A leucine set between a phenylalanine and a glycine, in a surface loop of a bacterial ester cyclase, is the landmark of this binding site. The binder is an antibody Fv. Nothing here was measured: the structures and the effects on binding all come from computer prediction.

Target sequence: MTVETIERQAAIVTGPVITRRGASVGGGIMCLGVATMDPVEVMRRFVEQFQSEGKTEVAEELLADDFVDHCPMPGMGTDRNAVMQLFAMLRGAIPDLHVTIQRQFADGDRVATYKTFSGTHKGTFLGIPATGNSVNFDVIDIVRVTDGKMREHWNGVDSATLMQQLGVAG

Starting antibody: VH: QVQLVQSGAEVKKPGESLKISCKGSGYTFTSYLVGWVRQKPGKGLEWVGIILPSKSIPRYSPSFQGLVTFSADKSSSTAYLQWSSLQASDTAIYYCARIVIKNFIRFIDVWGQGTTVTVSS VL: QSVLTQPPSASGTPGQRVTISCSGGSSDIGGKNVNWYQQLPATAPKLLIYNNNNRASGVSDRFSGSKSGTSASLAISGLQSVDEADYFCAASDNFEGATLFGGGTKLTVL

Predicted structure:
Amino acid sequence: MTVETIERQAAIVTGPVITRRGASVGGGIMCLGVATMDPVEVMRRFVEQFQSEGKTEVAEELLADDFVDHCPMPGMGTDRNAVMQLFAMLRGAIPDLHVTIQRQFADGDRVATYKTFSGTHKGTFLGIPATGNSVNFDVIDIVRVTDGKMREHWNGVDSATLMQQLGVAG
Amino acid sequence: QVQLVQSGAEVKKPGESLKISCKGSGYTFTSYLVGWVRQKPGKGLEWVGIILPSKSIPRYSPSFQGLVTFSADKSSSTAYLQWSSLQASDTAIYYCARIVIKNFIRFIDVWGQGTTVTVSS
Amino acid sequence: QSVLTQPPSASGTPGQRVTISCSGGSSDIGGKNVNWYQQLPATAPKLLIYNNNNRASGVSDRFSGSKSGTSASLAISGLQSVDEADYFCAASDNFEGATLFGGGTKLTVL
Repeated sequence: MTVETIERQAAIVTGPVITRRGASVGGGIMCLGVATMDPVEVMRRFVEQFQSEGKTEVAEELLADDFVDHCPMPGMGTDRNAVMQLFAMLRGAIPDLHVTIQRQFADGDRVATYKTFSGTHKGTFLGIPATGNSVNFDVIDIVRVTDGKMREHWNGVDSATLMQQLGVAG
Repeated sequence: QVQLVQSGAEVKKPGESLKISCKGSGYTFTSYLVGWVRQKPGKGLEWVGIILPSKSIPRYSPSFQGLVTFSADKSSSTAYLQWSSLQASDTAIYYCARIVIKNFIRFIDVWGQGTTVTVSS
Repeated sequence: QSVLTQPPSASGTPGQRVTISCSGGSSDIGGKNVNWYQQLPATAPKLLIYNNNNRASGVSDRFSGSKSGTSASLAISGLQSVDEADYFCAASDNFEGATLFGGGTKLTVL
């Protein structure tokens, strides 16, 4: 579900996807109680506000308590805390990390995101000392999103490109 | 076949300098980190640190910071470990190691044969 | 420098199964991969197991590894006299790159 789809569901040109209990006449559909955030919008916020901008409170809001990563970084856990740890470490190595969404769509409660990670290698990563090299590599993931929360995650990472950019064989 | 061949045994006095070598062959030397590991007589293995040979950028274990220097020569596929002033406590076997990163998993897959360094007055 | 805890020695007779433990605190071994190295007498170490349970190329399937929480284990089945060696576990930090070794276990084949 896209941002445009959410906006078209509003009965009148409205702001955020929150509804007001007992709203005025102009808020007819807006009186539908609390609306569940669109899965695509959840993942757009997660990528832009957390992964790219580093707003940890957004990840804490959007990751479910029972979140499971099926493709964890080797040696790391599979829970929401592991996600927080991974990105703390990534930002330590790439302080200017930026994540660009290239394509994003949903099929039901599953959101696929094709995204590009970019920045400068300024800290240790995988034991590789800071090289000053630019990084630019692609990630595709699928996240199951229900009730406005991220529940399960799968991914593919172009690790060969990343390793080569860091100056080592993958 | 991937090999790391180290320079021969050294007998030194306290205060002397030393540079030992580790030559890689059978692979693209600049594409892998080189690690250094110390083993004192009758003791276990201790992590000394690593160097990225392509840029000659070292990273030392805190216990060895300021005590040793790593370097690499890309043209000869050789990594070096050196001391400016040896102490008796530096007596040990020193191994170089090739570090592999595969699917984000980091391990040593090939070890050099070791260089025995003996420091005594 | 911290050291992972291993028993200083282990023993078995030919044909037996022997296990060697490796443990540490949650920060020493918990979210990290565990590797195992064999050091035969007067030789350099050799990789046996990486990432907890993957055998290195050319390593006999008599060797297996496992990890649970803050404990890792190396198992050797069908013990042979050529297995007599020192065995070291290592916890590798996938991000900072520091390696923490165990103190080593001397395996004797009786």

That leucine is Leu126. Numbering runs sequentially along each chain, not by an antibody scheme. Antibody residues are marked heavy or light, and unmarked residues are the target's. Each round mutates the working design, the best so far, and is judged against it.

Round 1. What happens on changing heavy serine 31 to glycine and light glycine 31 to arginine?

Prediction: The pair is expected to leave affinity about the same, and is not kept. Heavy position 31, in CDR-H1, hydrogen bonds to Ala169 backbone to backbone, which glycine can also do. Light Arg31 only grazes Gly75, Met76 and Gln85. Heavy Lys55 loses its bond to the Thr131 backbone at no evident cost.

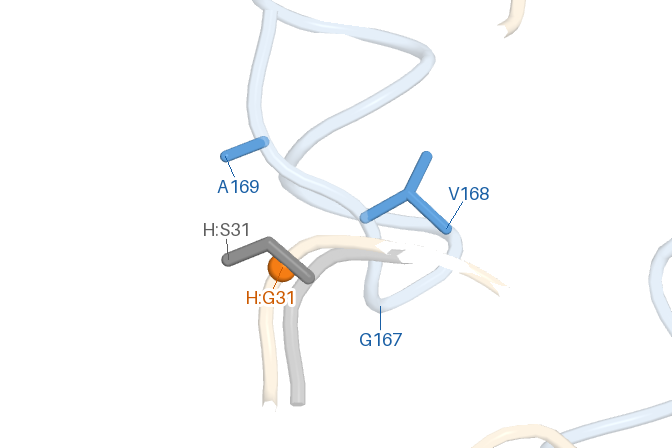
Heavy serine 31 to glycine beside Gly167, Val168 and Ala169, with old side chains gray, new ones orange and target residues blue. Throughout, dashed lines are the polar contacts of just the one model drawn; a bond that most other predictions lack is treated as absent in the text.

Round 2. How does the antibody fare with heavy isoleucine 105 to proline and light glutamate 96 to threonine?

Prediction: It is predicted to bind more weakly, so the working design stands. Heavy Ile105 in CDR-H3 packed against Pro74, which the proline scarcely reaches, and heavy Ile101 loses Leu126. Proline may distort the loop by restricting its backbone. Light position 96 skims Thr124 and Gly127 with either side chain.

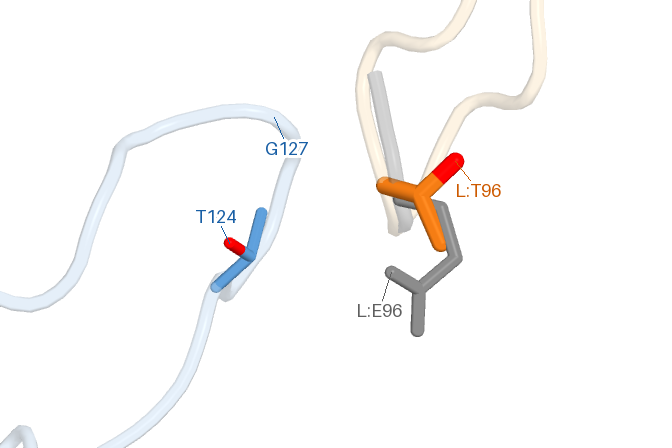
Light glutamate 96 to threonine near Thr124 and Gly127.

Round 3. What follows from heavy serine 31 to lysine with light isoleucine 29 to methionine?

Prediction: These mutations are predicted to be harmless but no help, and are set aside. The backbone bond to Ala169 survives another side chain, and light position 29 has no lasting target contact either way. Heavy Ile50 slips off Pro129, and light Phe95 off Met73 and Leu86, apparently without penalty.

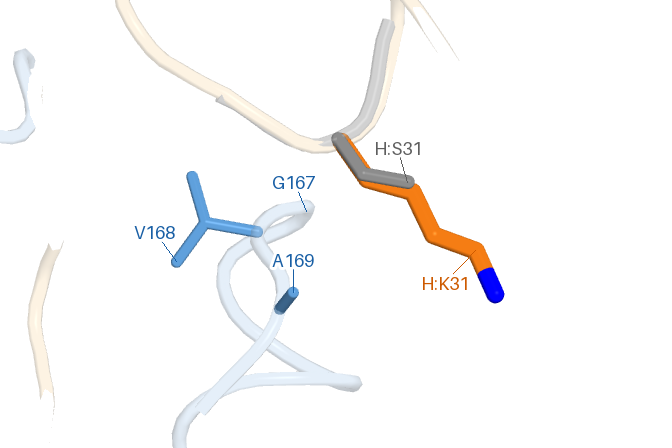
Heavy serine 31 to lysine beside Gly167, Val168 and Ala169.

Round 4. What is the effect of light serine 92 to threonine and light glutamate 96 to threonine?

Prediction: The pair is expected to enhance affinity, and both enter the working design. Neither CDR-L3 position grips the target, so the effect may be indirect. Heavy Arg106 gains a hydrogen bond to the Leu126 backbone while light Asn94 loses its own. Since light Thr96 also appeared in round 2, the proline is the likelier cause of that setback.

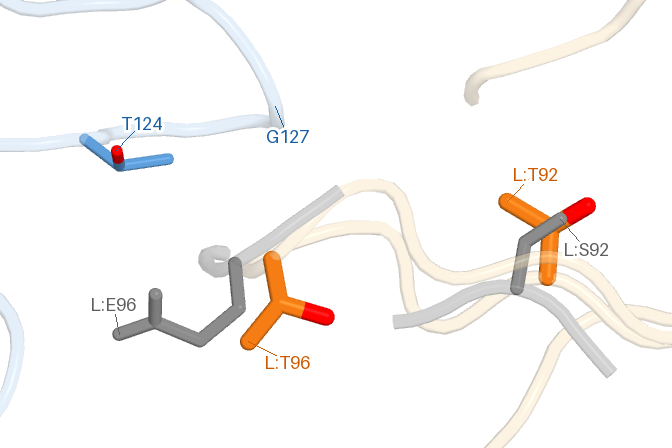
Light glutamate 96 to threonine and serine 92 to threonine, with Thr124 and Gly127.

Round 5. What comes of heavy serine 31 to lysine, isoleucine 57 to leucine and arginine 106 to leucine?

Prediction: This variant is predicted to bind more tightly and becomes the working design. Heavy Leu57 in CDR-H2 keeps Pro129 and also reaches Thr131. Heavy Leu106 gives up arginine's hydrogen bond and Gly127 contact to pack against Leu126, a natural nonpolar match. Heavy Lys31 keeps the Ala169 bond. Better nonpolar packing is a plausible explanation, though no mutation is isolated.

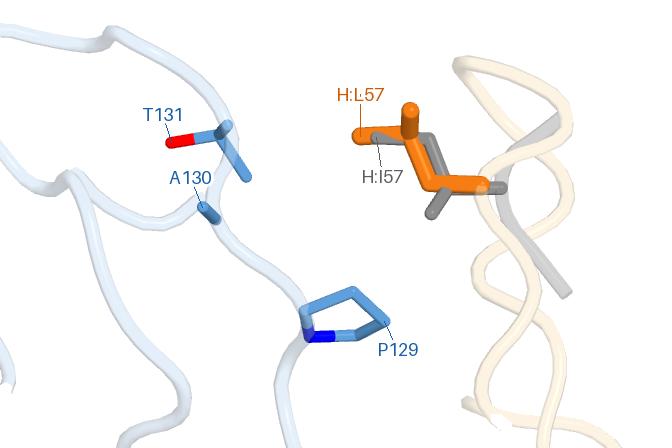
Heavy isoleucine 57 to leucine beside Pro129, Ala130 and Thr131.

Round 6. What if heavy leucine 33 goes to valine and heavy leucine 106 to valine?

Prediction: Expected affinity hardly moves, and the leucines stay. The shorter heavy Val33 largely withdraws from Gly127 and Ile128, while heavy Val106 still rests on Leu126. New contacts, including heavy Lys31 with Val168 and heavy Ile50 with Pro129, may compensate.

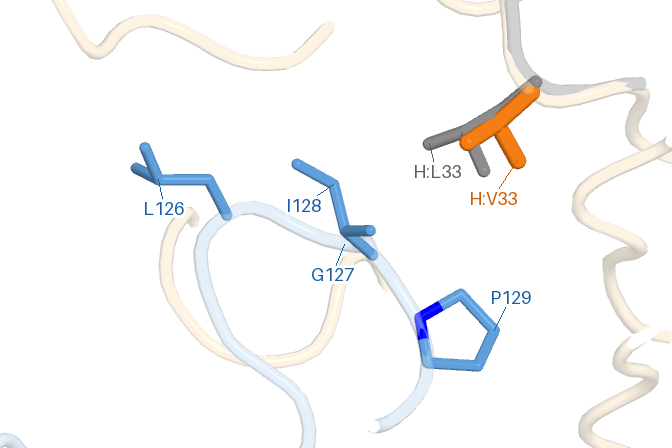
Heavy leucine 33 to valine beside Leu126, Gly127, Ile128 and Pro129.

Round 7. What results from heavy lysine 55 to serine, heavy proline 58 to isoleucine and light glycine 97 to serine?

Prediction: The set is predicted to be very harmful and is dropped. No reliable pose emerges, so only the old contacts offer clues. Heavy Lys55 bonded to Asn133 and the Thr131 backbone, a reach serine probably lacks. The proline and glycine had little or no target contact but may shape their loops.

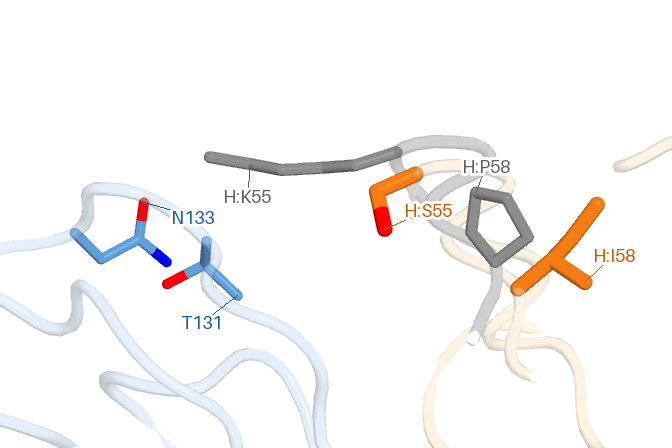
Heavy lysine 55 to serine and proline 58 to isoleucine, with Thr131 and Asn133.

Round 8. How do heavy isoleucine 101 to proline and heavy leucine 106 to tyrosine affect binding?

Prediction: They are expected to reduce affinity sharply and are discarded. The complex cannot be modelled with confidence. Both original CDR-H3 residues lay against Leu126, and heavy Ile101 also against Ile128. A rigid proline or a bulky tyrosine could spoil that fit.

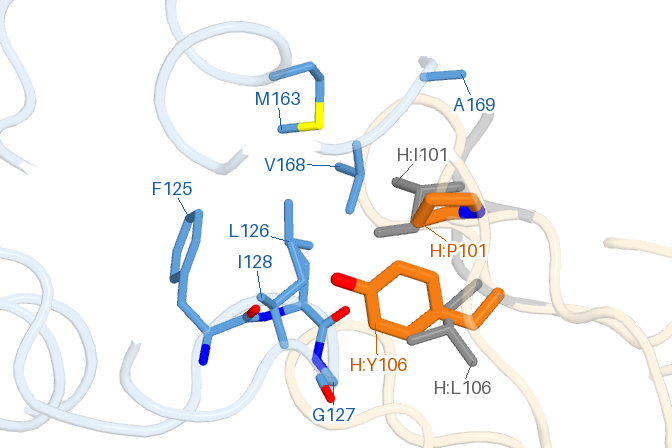
Heavy isoleucine 101 to proline and leucine 106 to tyrosine, overlaid on the earlier design around Leu126, Ile128 and Met163.

Round 9. What about heavy lysine 55 to glycine with heavy isoleucine 105 to threonine?

Prediction: Weaker binding is predicted, so neither is retained. Heavy Gly55 has no side chain to bond with Thr131 or Asn133, and heavy Leu33 and Leu57 lose Ile128 and Pro129. Heavy Thr105 still packs against Pro74. That points toward the missing lysine, although threonine's polarity may contribute.

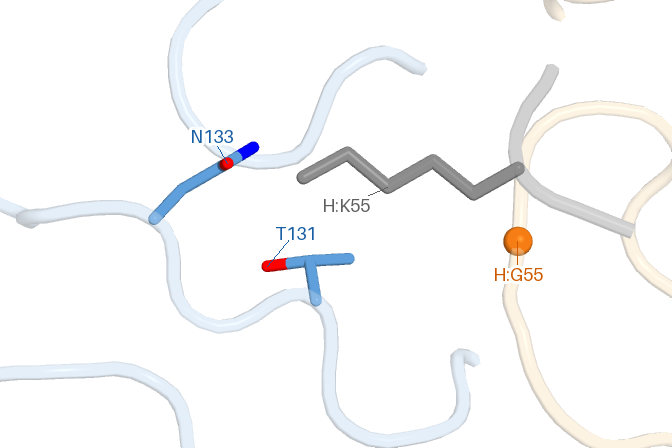
Heavy lysine 55 to glycine beside Thr131 and Asn133.

Round 10. What do heavy lysine 31 to arginine and heavy phenylalanine 104 to leucine do?

Prediction: The variant is predicted to bind about as well, leaving the working design unchanged. Heavy Leu104 keeps Met73, Pro74 and Ser159 but gives up the ring's contacts with Leu126, Val157, Leu162 and Met163. Heavy Arg31 adds packing on Ala169, and light Asn33 bonds to the Gly75 backbone. Either those gains offset the loss or the ring is dispensable.

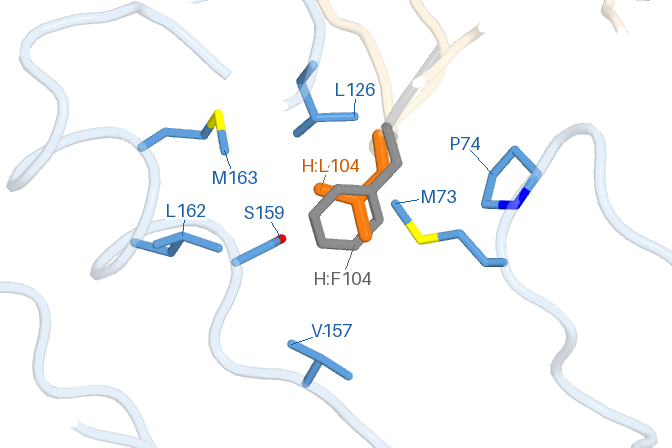
Heavy phenylalanine 104 to leucine among Met73, Pro74, Leu126, Val157, Ser159, Leu162 and Met163.

Round 11. Where do heavy tyrosine 32 to phenylalanine, heavy leucine 52 to serine and light threonine 96 to lysine lead?

Prediction: A large drop in affinity is expected, and the set is rejected. The antibody settles in a different pose. Heavy position 32 loses Ala169, and heavy Ser52 leaves Pro129, where leucine packed. It and light Lys96 now merely brush Ala169. With the whole pose shifted, the contacts cannot single out a cause.

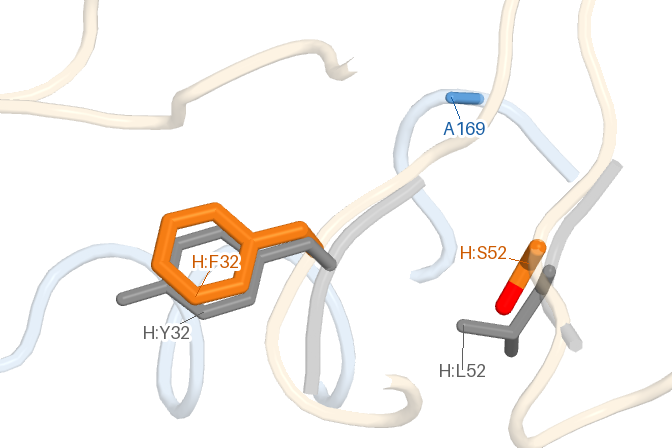
Heavy leucine 52 to serine and tyrosine 32 to phenylalanine near Ala169, with the two designs superimposed.

Round 12. What is the outcome of heavy lysine 31 to phenylalanine, leucine 52 to tryptophan and proline 58 to phenylalanine?

Prediction: This design is predicted to bind much more weakly and goes no further. Heavy Phe31 keeps the Ala169 bond, and heavy Phe58 stays clear of the target. Heavy Trp52 packs on Ile128 instead of Pro129, while heavy Lys55 lets go of Thr131 and Asn133. The large ring or the loss of proline may reshape CDR-H2.

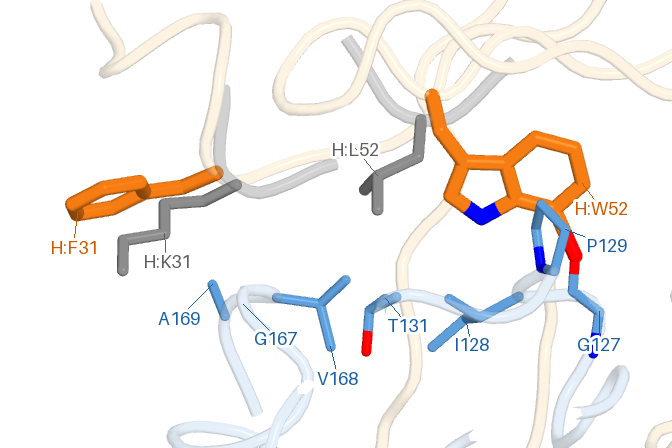
Heavy leucine 52 to tryptophan and lysine 31 to phenylalanine, with Ile128, Pro129, Thr131 and Ala169.

Round 13. How does binding respond to heavy leucine 52 to glycine, arginine 59 to histidine and isoleucine 101 to lysine?

Prediction: Affinity is expected to fall steeply, so the working design holds. There is no trustworthy pose to inspect. Glycine removes the side chain that met Pro129, histidine may be too short for arginine's hydrogen bond to Thr124, and lysine brings charge to nonpolar Leu126 and Ile128. Any of these could be responsible.

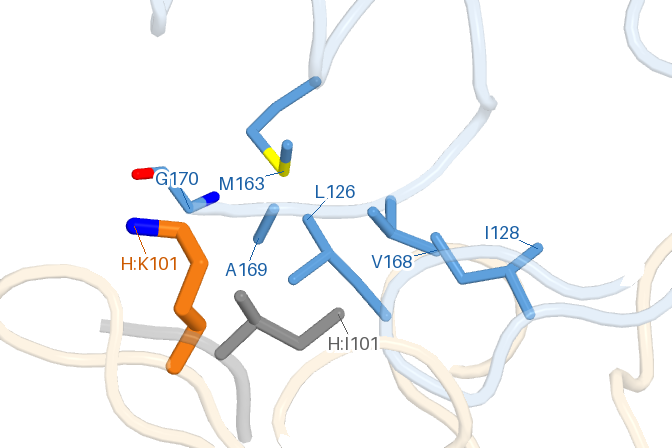
Heavy isoleucine 101 to lysine, overlaid on the earlier design near Leu126, Ile128, Met163 and Val168.

Round 14. What happens with heavy isoleucine 105 to valine and light asparagine 33 to threonine?

Prediction: The mutations are predicted to be helpful, and both are carried forward. Heavy Val105 still packs against Pro74, and light Thr33 in CDR-L1 now joins it where asparagine only grazed. Light Phe95 also gains Leu90. Compact branched side chains may fit well together around the proline ring, though the credit cannot be divided.

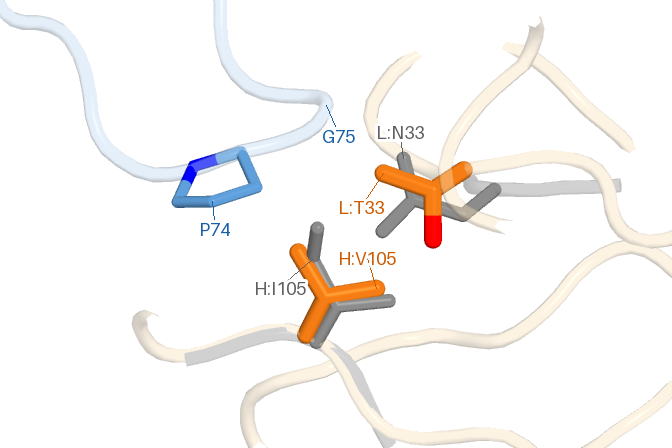
Light asparagine 33 to threonine and heavy isoleucine 105 to valine beside Pro74 and Gly75.

Round 15. What follows from heavy leucine 57 to tyrosine, heavy phenylalanine 104 to tyrosine and light phenylalanine 95 to isoleucine?

Prediction: Together they are expected to reduce affinity, and none is adopted. Heavy Tyr57 leaves Pro129 for Ala130 and Thr131. Heavy Tyr104 hydrogen bonds to Ser159 and trades Val157 for Met163. Light Ile95 keeps Met89 and the backbone bonds to Leu126 and Gly127, but loses Leu90, Ala93 and Phe125. The lost nonpolar packing may outweigh the new bond.

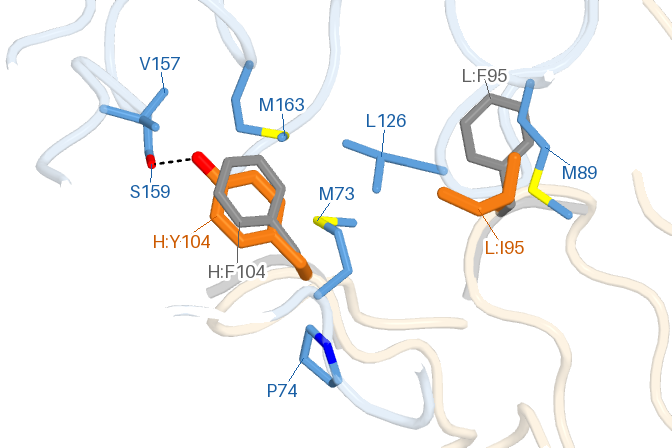
Heavy phenylalanine 104 to tyrosine and light phenylalanine 95 to isoleucine, with Pro74, Met89, Leu126 and Ser159.

Round 16. What is the effect of heavy leucine 52 to phenylalanine, isoleucine 101 to tryptophan and valine 105 to methionine?

Prediction: Much weaker binding is predicted, and the working design remains. Heavy Phe52 presses on Ile128, Pro129, Thr131 and Val168, which leucine by now only skimmed. Heavy Trp101 swaps packing on Leu126 for a bond to its backbone and reaches Met163 and Val168. Heavy Met105 keeps Pro74. These added contacts do not explain the decline, but crowding might, since heavy Leu33 loses Ile128 and heavy Lys55 its Thr131 bond.

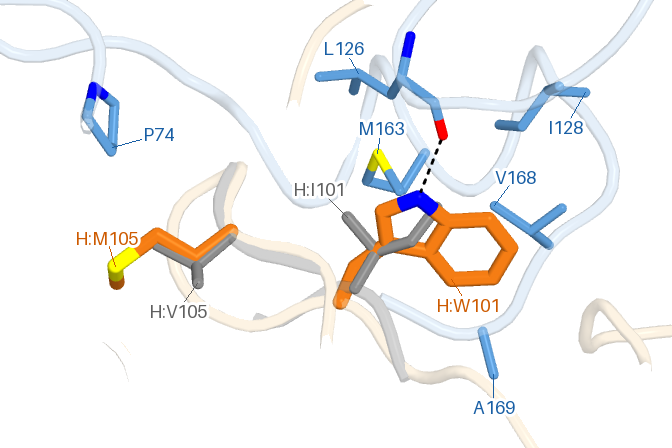
Heavy isoleucine 101 to tryptophan and valine 105 to methionine, with Pro74, Leu126, Ile128, Met163 and Val168.

The best design is that of round 14, predicted to bind far more tightly than the start, with a confidently modelled interface. It carries heavy Lys31, Leu57, Val105 and Leu106, and light Thr33, Thr92 and Thr96.

Final antibody: VH: QVQLVQSGAEVKKPGESLKISCKGSGYTFTKYLVGWVRQKPGKGLEWVGIILPSKSLPRYSPSFQGLVTFSADKSSSTAYLQWSSLQASDTAIYYCARIVIKNFVLFIDVWGQGTTVTVSS VL: QSVLTQPPSASGTPGQRVTISCSGGSSDIGGKTVNWYQQLPATAPKLLIYNNNNRASGVSDRFSGSKSGTSASLAISGLQSVDEADYFCAATDNFTGATLFGGGTKLTVL

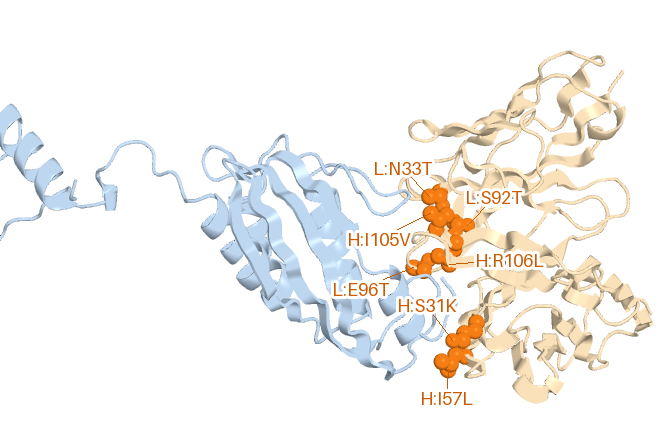
The whole final complex, target pale blue and antibody pale orange, with side chains that differ from the start as orange spheres.

The predictions favor medium-sized nonpolar side chains along the target's Leu126 to Pro129 loop: heavy Ile101, leucine or valine at heavy 33 and 106, and leucine at heavy 52 and 57. Around Pro74 they favor compact heavy Val105 and light Thr33, with heavy Phe104 alongside, though leucine was tolerated there. Light Phe95 supplies a ring against Met89, Leu90, Ala93 and Phe125. At the polar edge, the long side chains of heavy Lys55 and Arg59 reach Thr131, Asn133 and Thr124. Heavy position 31 binds through its backbone and accepts varied side chains.

The predictions argue against proline at heavy 101 or 105, charge or bulk at heavy 101, a much smaller or larger residue at heavy 52, and replacing heavy Lys55 or Pro58. Each was tried only alongside other mutations, so these cautions are inferences.